The target is the large subunit of bacterial 2-oxoglutarate carboxylase: MSEIIVAPMPGKVIKILVNVGDQVKEDDEIMILEAMKMENSIFCTATGPIQEIRIKEGDSVNTDQALFVLG

The starting antibody Fv, numbered sequentially along its heavy (H:) and light (L:) chains, is: VH: EVQLVQSGAEVKKPGASVKVSCKASGYTFTDYAMHWVRQAPGQGLEWIGGIIPLYGVTYYRRKFQGRVTMTADTSTSTVYMELSSLRSEDTAVYYCARPGEGDGEIIEAFGYWGQGTLVTVSS VL: DVQVTQSPSSLSASVGDRVTITCRSSQSLLSEKGYNRLSWYLHKPGKAPQLLIYDASNRLSGVPDRFSGSGSGTDFTLTISSLQPEDFATYYCLQSATDRQTFGQGTKVEIK

Structure prediction before any mutation:
């Protein structure tokens, strides 16, 4: 059963801190998003391996846009 | 002139909840995050959490997750911090704080502070 | 979580003394934009904390020239070049490189 991690707000992807296959835990920092001219941490909301990364550095994202799929 | 005006002192019993308000003025409320910091007697400053009012996005210190809720009311330019299941160690002065500016940019440091709200938890 | 440790925990000094306070982080505070996200605050009893230095070395407008900050990565220093009567207070560093921010434990500067 997969979990989908979504963007909590609109912004620009500055840095992706994980790779496909990495084991992540709830509250791990997985991405940095530029929003309101500041760097904002995006924390993982579930535990499991990263199955897919649906965005790349430099992308603009909207609220609730899928970012990561955990398997 | 940025101003952060907090609600008055509170006395609570253990197990109760407290809700502290912070009314902002002098700037565009939705352009800045708002944070909460406390200091218990004889202790240092402790960051509790923050909220991005425009999006309702919150970040909480892990020790407070499950007990703290931060909300914002953009129509009144007011941020609230509610702390539940109060214990005697929650006795502290609670401050709201906002990022400052440097060289026309938002800085990631607290340039503006409310006056503080004393919350006393005693039986 | 990022841990931040100040040294010393307290010190005694006289007006006119040079005072140095250090702050050490458990991990680098360098942001993706190249800023060292470490700030310094002054706190007196009964008053709100006051920001002095942001991004390790930038003095906030209106803060006297005797306050300066330096350092990068994990090691940071606040220097007061000539201590004044109003500078007796507790000083805190804050890391804001992560959204879950961390204060140092504080350094109390007392009159000798």
């Amino acid at each position: 059963m997969s979990e989908i991690i979504v963007a909590p707000m609109p912004g620009k992807v500055i840095k992706i801190l994980v790779n496909v296959g990495d084991q992540v835990k709830e509250d791990d920092e997985i991405m940095i998003l530029e929003a309101m001219k500041m760097e904002n941490s995006i924390f993982c909301t579930a535990t499991g391996p990263i199955q897919e990364i649906r965005i790349k550095e430099g992308d603009s994202v909207n609220t609730d846009q899928a970012l990561f799929v955990l398997g | 002139e940025v101003q952060l005006v907090q609600s008055g002192a509170e006395v609570k019993k253990p197990g109760a909840s407290v809700k502290v308000s912070c009314k902002a003025s002098g700037y565009t409320f939705t352009d800045y995050a708002m944070h909460w910091v406390r200091q218990a007697p004889g202790q240092g400053l402790e960051w509790i959490g923050g909220i991005i009012p425009l999006y309702g996005v919150t970040y909480y210190r892990r020790k407070f997750q499950g007990r703290v809720t931060m909300t914002a009311d953009t129509s009144t330019s007011t941020v609230y911090m509610e702390l539940s299941s109060l214990r005697s160690e929650d006795t502290a002065v609670y401050y709201c704080a906002r990022p400052g500016e440097g060289d026309g940019e938002i800085i990631e440091a607290f340039g503006y502070w409310g006056q503080g709200t004393l919350v006393t938890v005693s039986s | 979580d990022v841990q931040v440790t100040q040294s010393p925990s307290s010190l005694s000094a006289s007006v006119g003394d040079r005072v140095t306070i250090t702050c050490r982080s458990s991990q680098s505070l360098l942001s993706e934009k190249g800023y060292n996200r470490l700030s310094w605050y002054l706190h007196k009893p009964g008053k709100a904390p006051q920001l002095l230095i942001y991004d390790a070395s930038n003095r906030l407008s209106g803060v006297p020239d005797r306050f300066s900050g330096s350092g990068s990565g994990t090691d940071f220093t606040l220097t007061i070049s000539s201590l004044q009567p109003e500078d007796f207070a507790t000083y805190y560093c804050l890391q804001s490189a992560t959204d879950r921010q961390t204060f140092g434990q504080g350094t109390k500067v007392e009159i000798k």

The gains, losses and neutral effects described here, like the structures behind them, are computed rather than measured.

How does L:R100H affect the binder's recognition of the target?

Prediction: Recognition suffers. In CDR-L3, L:Arg100 forms a salt bridge with target Asp27 and rests against Phe43. The histidine variant cannot be placed reliably, but a shorter, mostly neutral side chain would probably forfeit that bridge. Arginine stays.

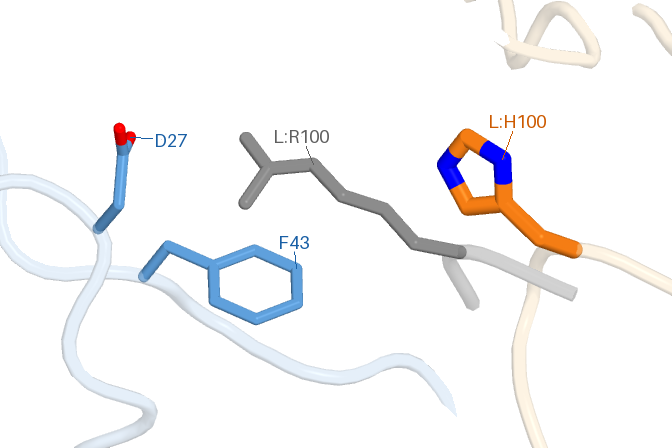
L:R100H beside target Asp27 and Phe43, with the old side chain in gray, the new in orange and target residues in blue. Throughout, dashed lines are the polar contacts of just the one model drawn; only those that persist from model to model count as bonds in the text.

Would L:E32D likely compromise the binder's hold?

Prediction: Yes, it likely would. L:Glu32 in CDR-L1 lies against target Ile14, Lys15 and Ile32, while its backbone hydrogen-bonds to Glu39. The variant's pose is uncertain, though aspartate may draw the negative charge too near Glu39. Glutamate is kept.

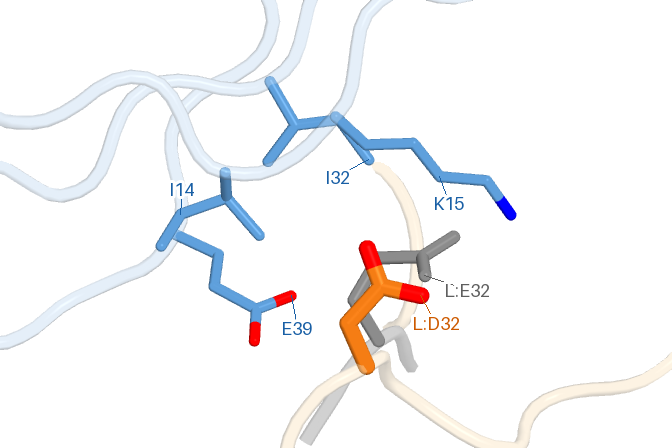
L:E32D with target Ile14, Lys15, Ile32 and Glu39.

Does L:D99L disrupt association with the target?

Prediction: Yes, severely. L:Asp99 in CDR-L3 meets a target strand at Asn40 and Ser41, hydrogen-bonding to the Ser41 backbone. Leucine yields no dependable pose, perhaps because a greasy side chain cannot satisfy these polar groups. The edit is dropped.

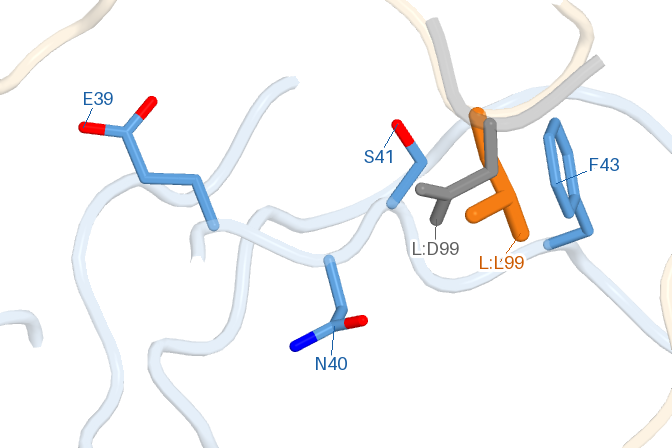
L:D99L with target Glu39, Asn40, Ser41 and Phe43.

What does H:I106L do to recognition?

Prediction: Recognition looks essentially the same. Either side chain at this CDR-H3 position touches target Met38, suggesting that the hydrophobic contact tolerates different branching. Isoleucine remains.

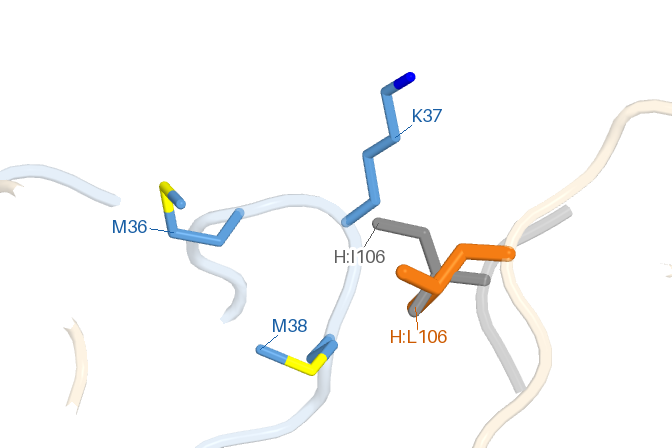
H:I106L with target Met36, Lys37 and Met38.

Is L:A97R likely to loosen the binder's hold?

Prediction: Unlikely; the hold would probably tighten. L:Ala97 in CDR-L3 has no lasting contact, whereas the long, positive arginine reaches Glu29 in a target loop, forming a salt bridge that plausibly explains the gain. The L:Asp99 backbone also gains a hydrogen bond to target Ser41, and H:Arg62 trades its bond to the target's Asp27 backbone for packing against that residue. This becomes the best design so far.

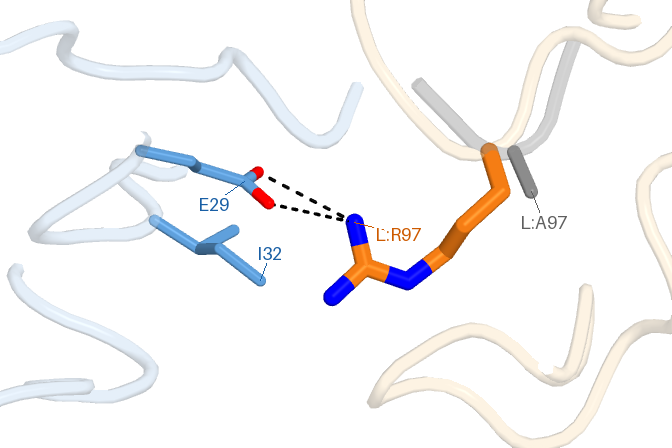
L:A97R with target Glu29 and Ile32.

Does H:V57D interfere with association?

Prediction: Yes, association is greatly disrupted. H:Val57 in CDR-H2 sits against Pro8 and Met9 in a target loop. No trustworthy pose emerges with aspartate, whose charge would presumably be costly to bury on this nonpolar patch. Valine stays.

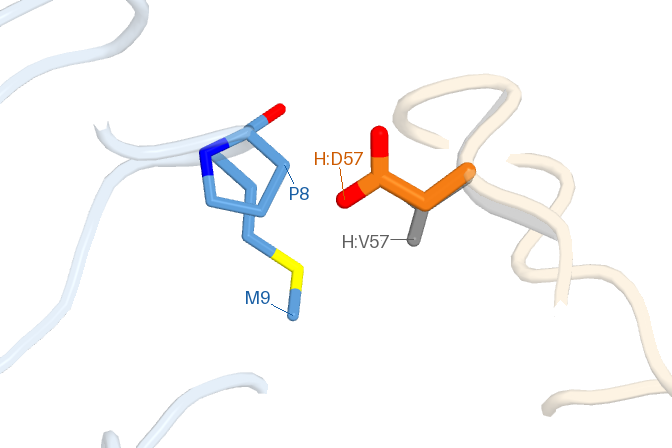
H:V57D, laid onto the earlier design's pose, with target Pro8 and Met9.

With L:Arg97 now in place, how does L:E32D affect recognition?

Prediction: Recognition suffers relative to the best design so far. Aspartate still touches target Ile14 and Lys15, but loses the Ile32 contact and the backbone hydrogen bond to Glu39. Its charge now sits close to Glu39, which suggests repulsion. Hydrogen bonds from L:Lys33 to target Lys37 and from the L:Asp99 backbone to target Ser41 also disappear. The edit is set aside.

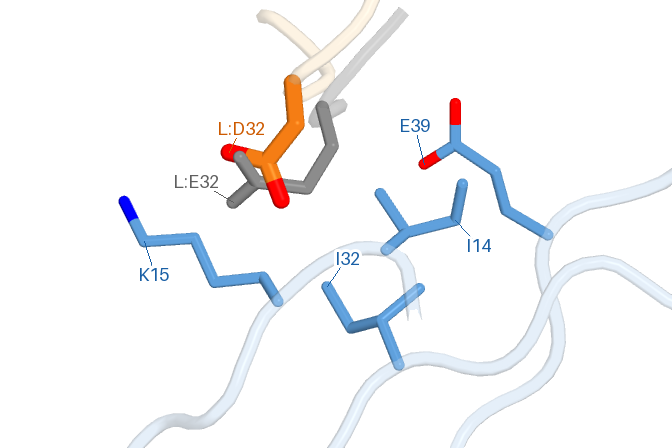
L:E32D among target Ile14, Lys15, Ile32 and Glu39.

Would H:Y59I weaken the hold on the target?

Prediction: Yes, probably. H:Tyr59 in CDR-H2 leans on target Phe43 and hydrogen-bonds to the Ser41 backbone. Isoleucine keeps the packing but has no polar group for the bond. Losses elsewhere, including the salt bridge between L:Arg97 and target Glu29, may add to the cost. Tyrosine is retained.

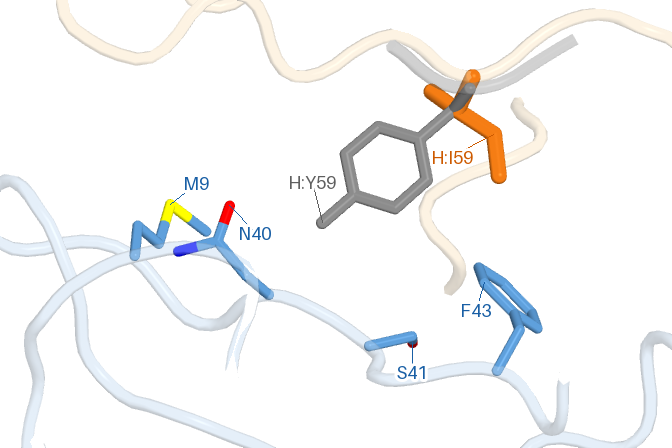
H:Y59I with target Met9, Asn40, Ser41 and Phe43.

Is association disrupted by L:R37Y?

Prediction: Yes, to a large degree. L:Arg37 in CDR-L1 only grazes target Glu39, and the tyrosine variant has no reliable pose. So light a contact hardly explains the drop, although positive charge beside Glu39 may matter. Arginine stays.

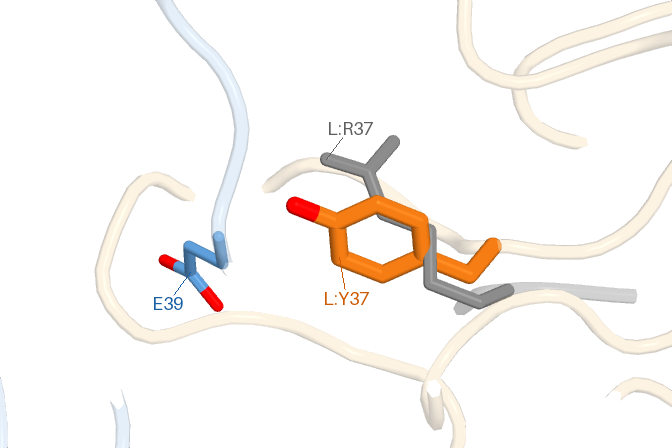
L:R37Y with target Glu39.

How well is the target recognised after L:K33G?

Prediction: About as well as before. L:Lys33 in CDR-L1 makes a salt bridge with target Glu34, bonds to the Lys37 backbone and lies against Glu39. Glycine retains only the bond from its own backbone to Glu39. That target residue also loses hydrogen bonds with H:Glu108 and L:Ser31, while gaining contact with L:Glu32. The contacts do not explain why these losses cost so little. Lysine is kept.

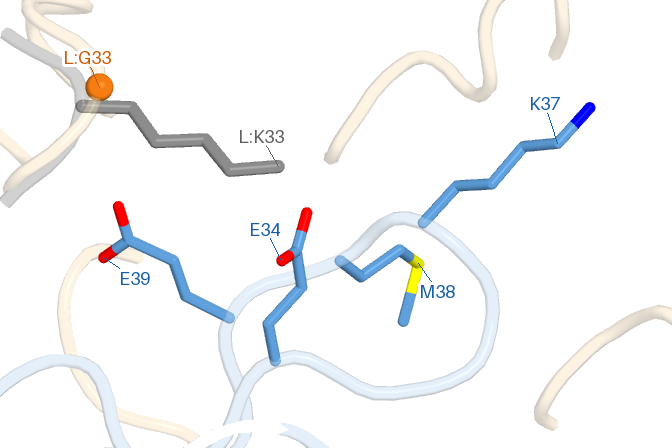
L:K33G with target Glu34, Lys37, Met38 and Glu39.

Would L:D99T likely compromise the hold?

Prediction: Unlikely; a firmer hold is expected. Threonine preserves the hydrogen bonding to target Ser41, though not aspartate's packing against Asn40 and Ser41. H:Arg62 regains its bond to the target's Asp27 backbone, and L:Lys33 settles against target Glu34. Shedding a negative charge while staying polar may suit this acidic surface. This is now the best design so far.

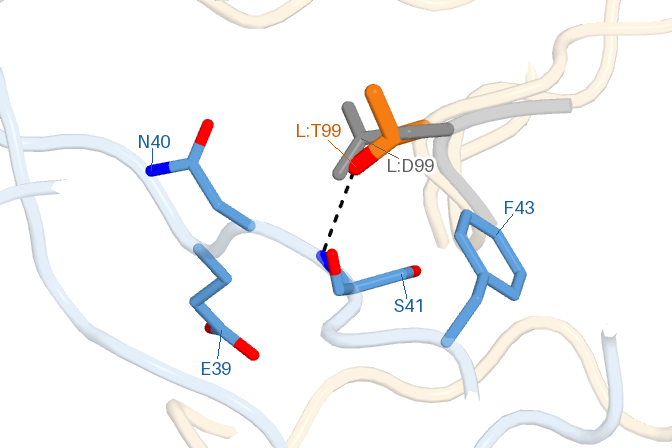
L:D99T with target Glu39, Asn40, Ser41 and Phe43.

Does L:T99P disturb the binder's association with the target?

Prediction: Yes, badly. Proline touches target Ser41 and Phe43 but loses threonine's hydrogen bonds to Ser41, and H:Glu108 lets go of the target's Glu39 backbone. The likely cause is that proline offers the strand neither a backbone NH nor a polar side chain. Threonine stays.

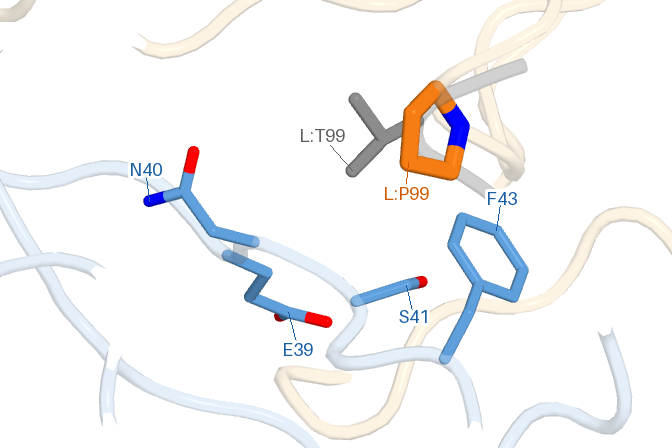
L:T99P with target Glu39, Asn40, Ser41 and Phe43.

What effect does H:Y59R have on recognition?

Prediction: Recognition is much the same. Like tyrosine, arginine both contacts target Phe43 and bonds to the Ser41 backbone. Since isoleucine manages only the packing and fares worse, this position seems to need reach and a hydrogen-bond donor more than a ring. Tyrosine remains.

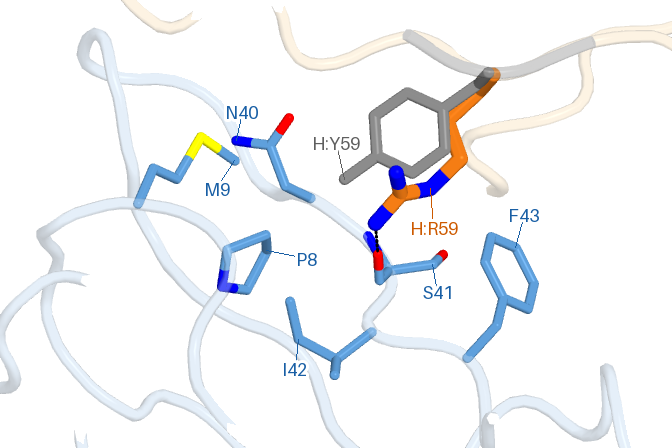
H:Y59R with target Pro8, Met9 and Asn40 through Phe43.

Might H:P53I loosen the binder's grip?

Prediction: Unlikely; the grip probably stays the same. Neither residue at this CDR-H2 position makes a persistent contact with the target, and the loop appears to tolerate the swap. Proline is kept.

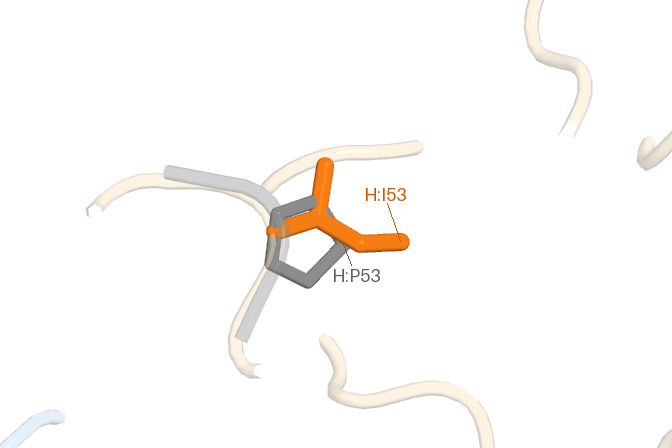
H:P53I, with no target residue near enough to draw.

Does L:E32N disrupt association?

Prediction: No, association is essentially unaffected. Asparagine keeps the contact with target Ile14 and the backbone bond to Glu39. It leaves target Lys15 and Ile32, but its side chain now touches and hydrogen-bonds to Glu39. Nearby, L:Ser31 loses its bond to Glu39 and L:Lys33 loses its packing. Asparagine is about the size of aspartate, so aspartate's penalty probably comes from misplaced charge rather than shortness alone. Glutamate stays.

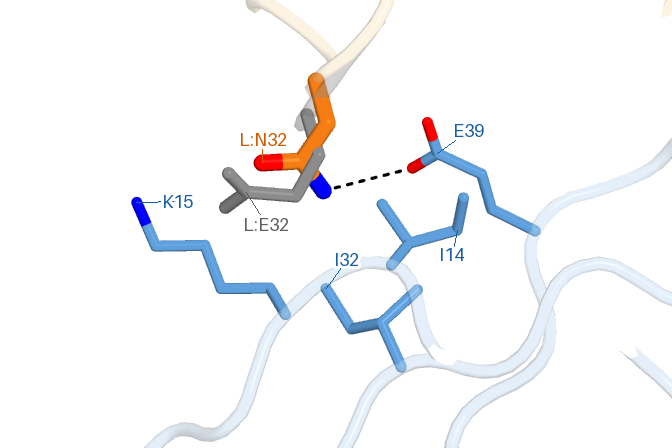
L:E32N with target Ile14, Lys15, Ile32 and Glu39.

How does recognition respond to H:A33P?

Prediction: Recognition improves. H:Ala33 in CDR-H1 does not consistently reach the target, but proline's ring meets target Met38, which H:Ile106 and H:Glu108 already touch. Fuller enclosure of this hydrophobic side chain may account for the gain. The edit joins the best design so far.

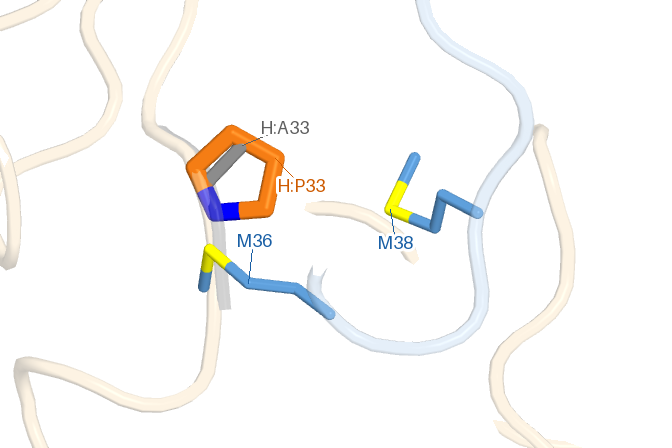
H:A33P with target Met36 and Met38.

Would H:G111E likely compromise the binder's hold?

Prediction: Unlikely; the hold probably changes little. Neither glycine nor glutamate at this CDR-H3 position keeps in contact with the target. H:Arg62 loses its bond to the target's Asp27 backbone, apparently at little cost. Glycine remains.

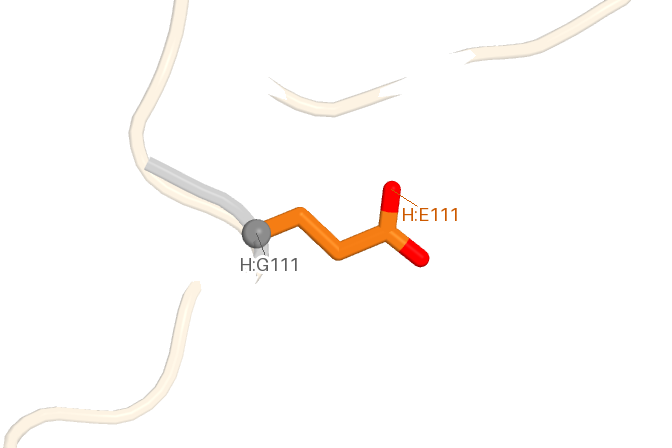
H:G111E, with no target residue close enough to show.

Does L:T99N interfere with association?

Prediction: No, association is about the same. Asparagine reproduces threonine's hydrogen bonds to target Ser41 and adds packing against Asn40 and Ser41. Taken with the poorer results for aspartate, leucine and proline, this suggests a preference for a small, neutral, polar residue. Threonine is retained.

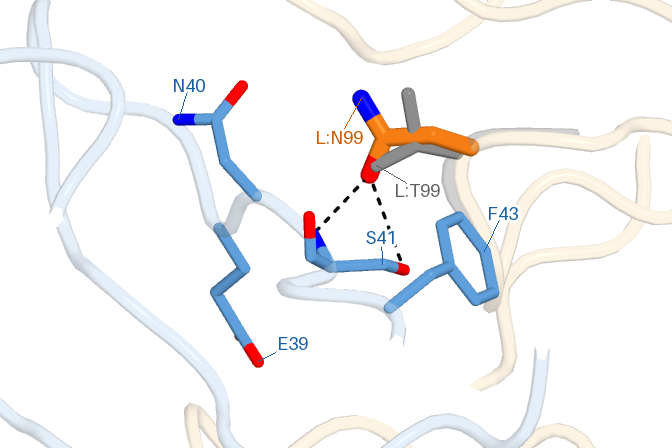
L:T99N with target Glu39, Asn40, Ser41 and Phe43.

The best design overall carries H:A33P + L:A97R + L:D99T and is predicted to bind far better than the start: VH: EVQLVQSGAEVKKPGASVKVSCKASGYTFTDYPMHWVRQAPGQGLEWIGGIIPLYGVTYYRRKFQGRVTMTADTSTSTVYMELSSLRSEDTAVYYCARPGEGDGEIIEAFGYWGQGTLVTVSS VL: DVQVTQSPSSLSASVGDRVTITCRSSQSLLSEKGYNRLSWYLHKPGKAPQLLIYDASNRLSGVPDRFSGSGSGTDFTLTISSLQPEDFATYYCLQSRTTRQTFGQGTKVEIK

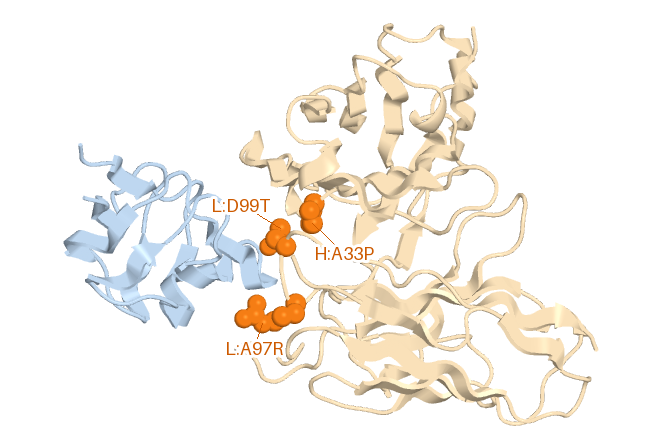
The final complex, with the target in pale blue, the binder in pale orange and the side chains that differ from the start as orange spheres.

Against this target, the predictions favor positive side chains facing its acidic residues: L:Arg100 and H:Arg62 at Asp27, L:Arg97 at Glu29, and L:Arg37, which forms a salt bridge with Glu39 in the final model. The bridge from L:Lys33 to target Glu34 appears dispensable. Along the target strand at Ser41, they favor hydrogen bonding, from threonine or asparagine at L:99 and from a long donor such as tyrosine or arginine at H:59, which also covers target Phe43. The target's methionines and prolines appear to want nonpolar cover, with H:Ile52, H:Tyr55 and H:Val57 over Pro8, Met9, Pro10 and Met36, and with H:Pro33 and either isoleucine or leucine at H:106 around Met38.

The predictions argue against aspartate on the nonpolar patch at H:57, and against aspartate at L:32, where the longer glutamate or neutral asparagine sits better beside target Glu39. They also disfavor leucine or proline at L:99, a purely hydrophobic side chain at H:59, and trading the arginines at L:37 and L:100 for the aromatic residues tried there.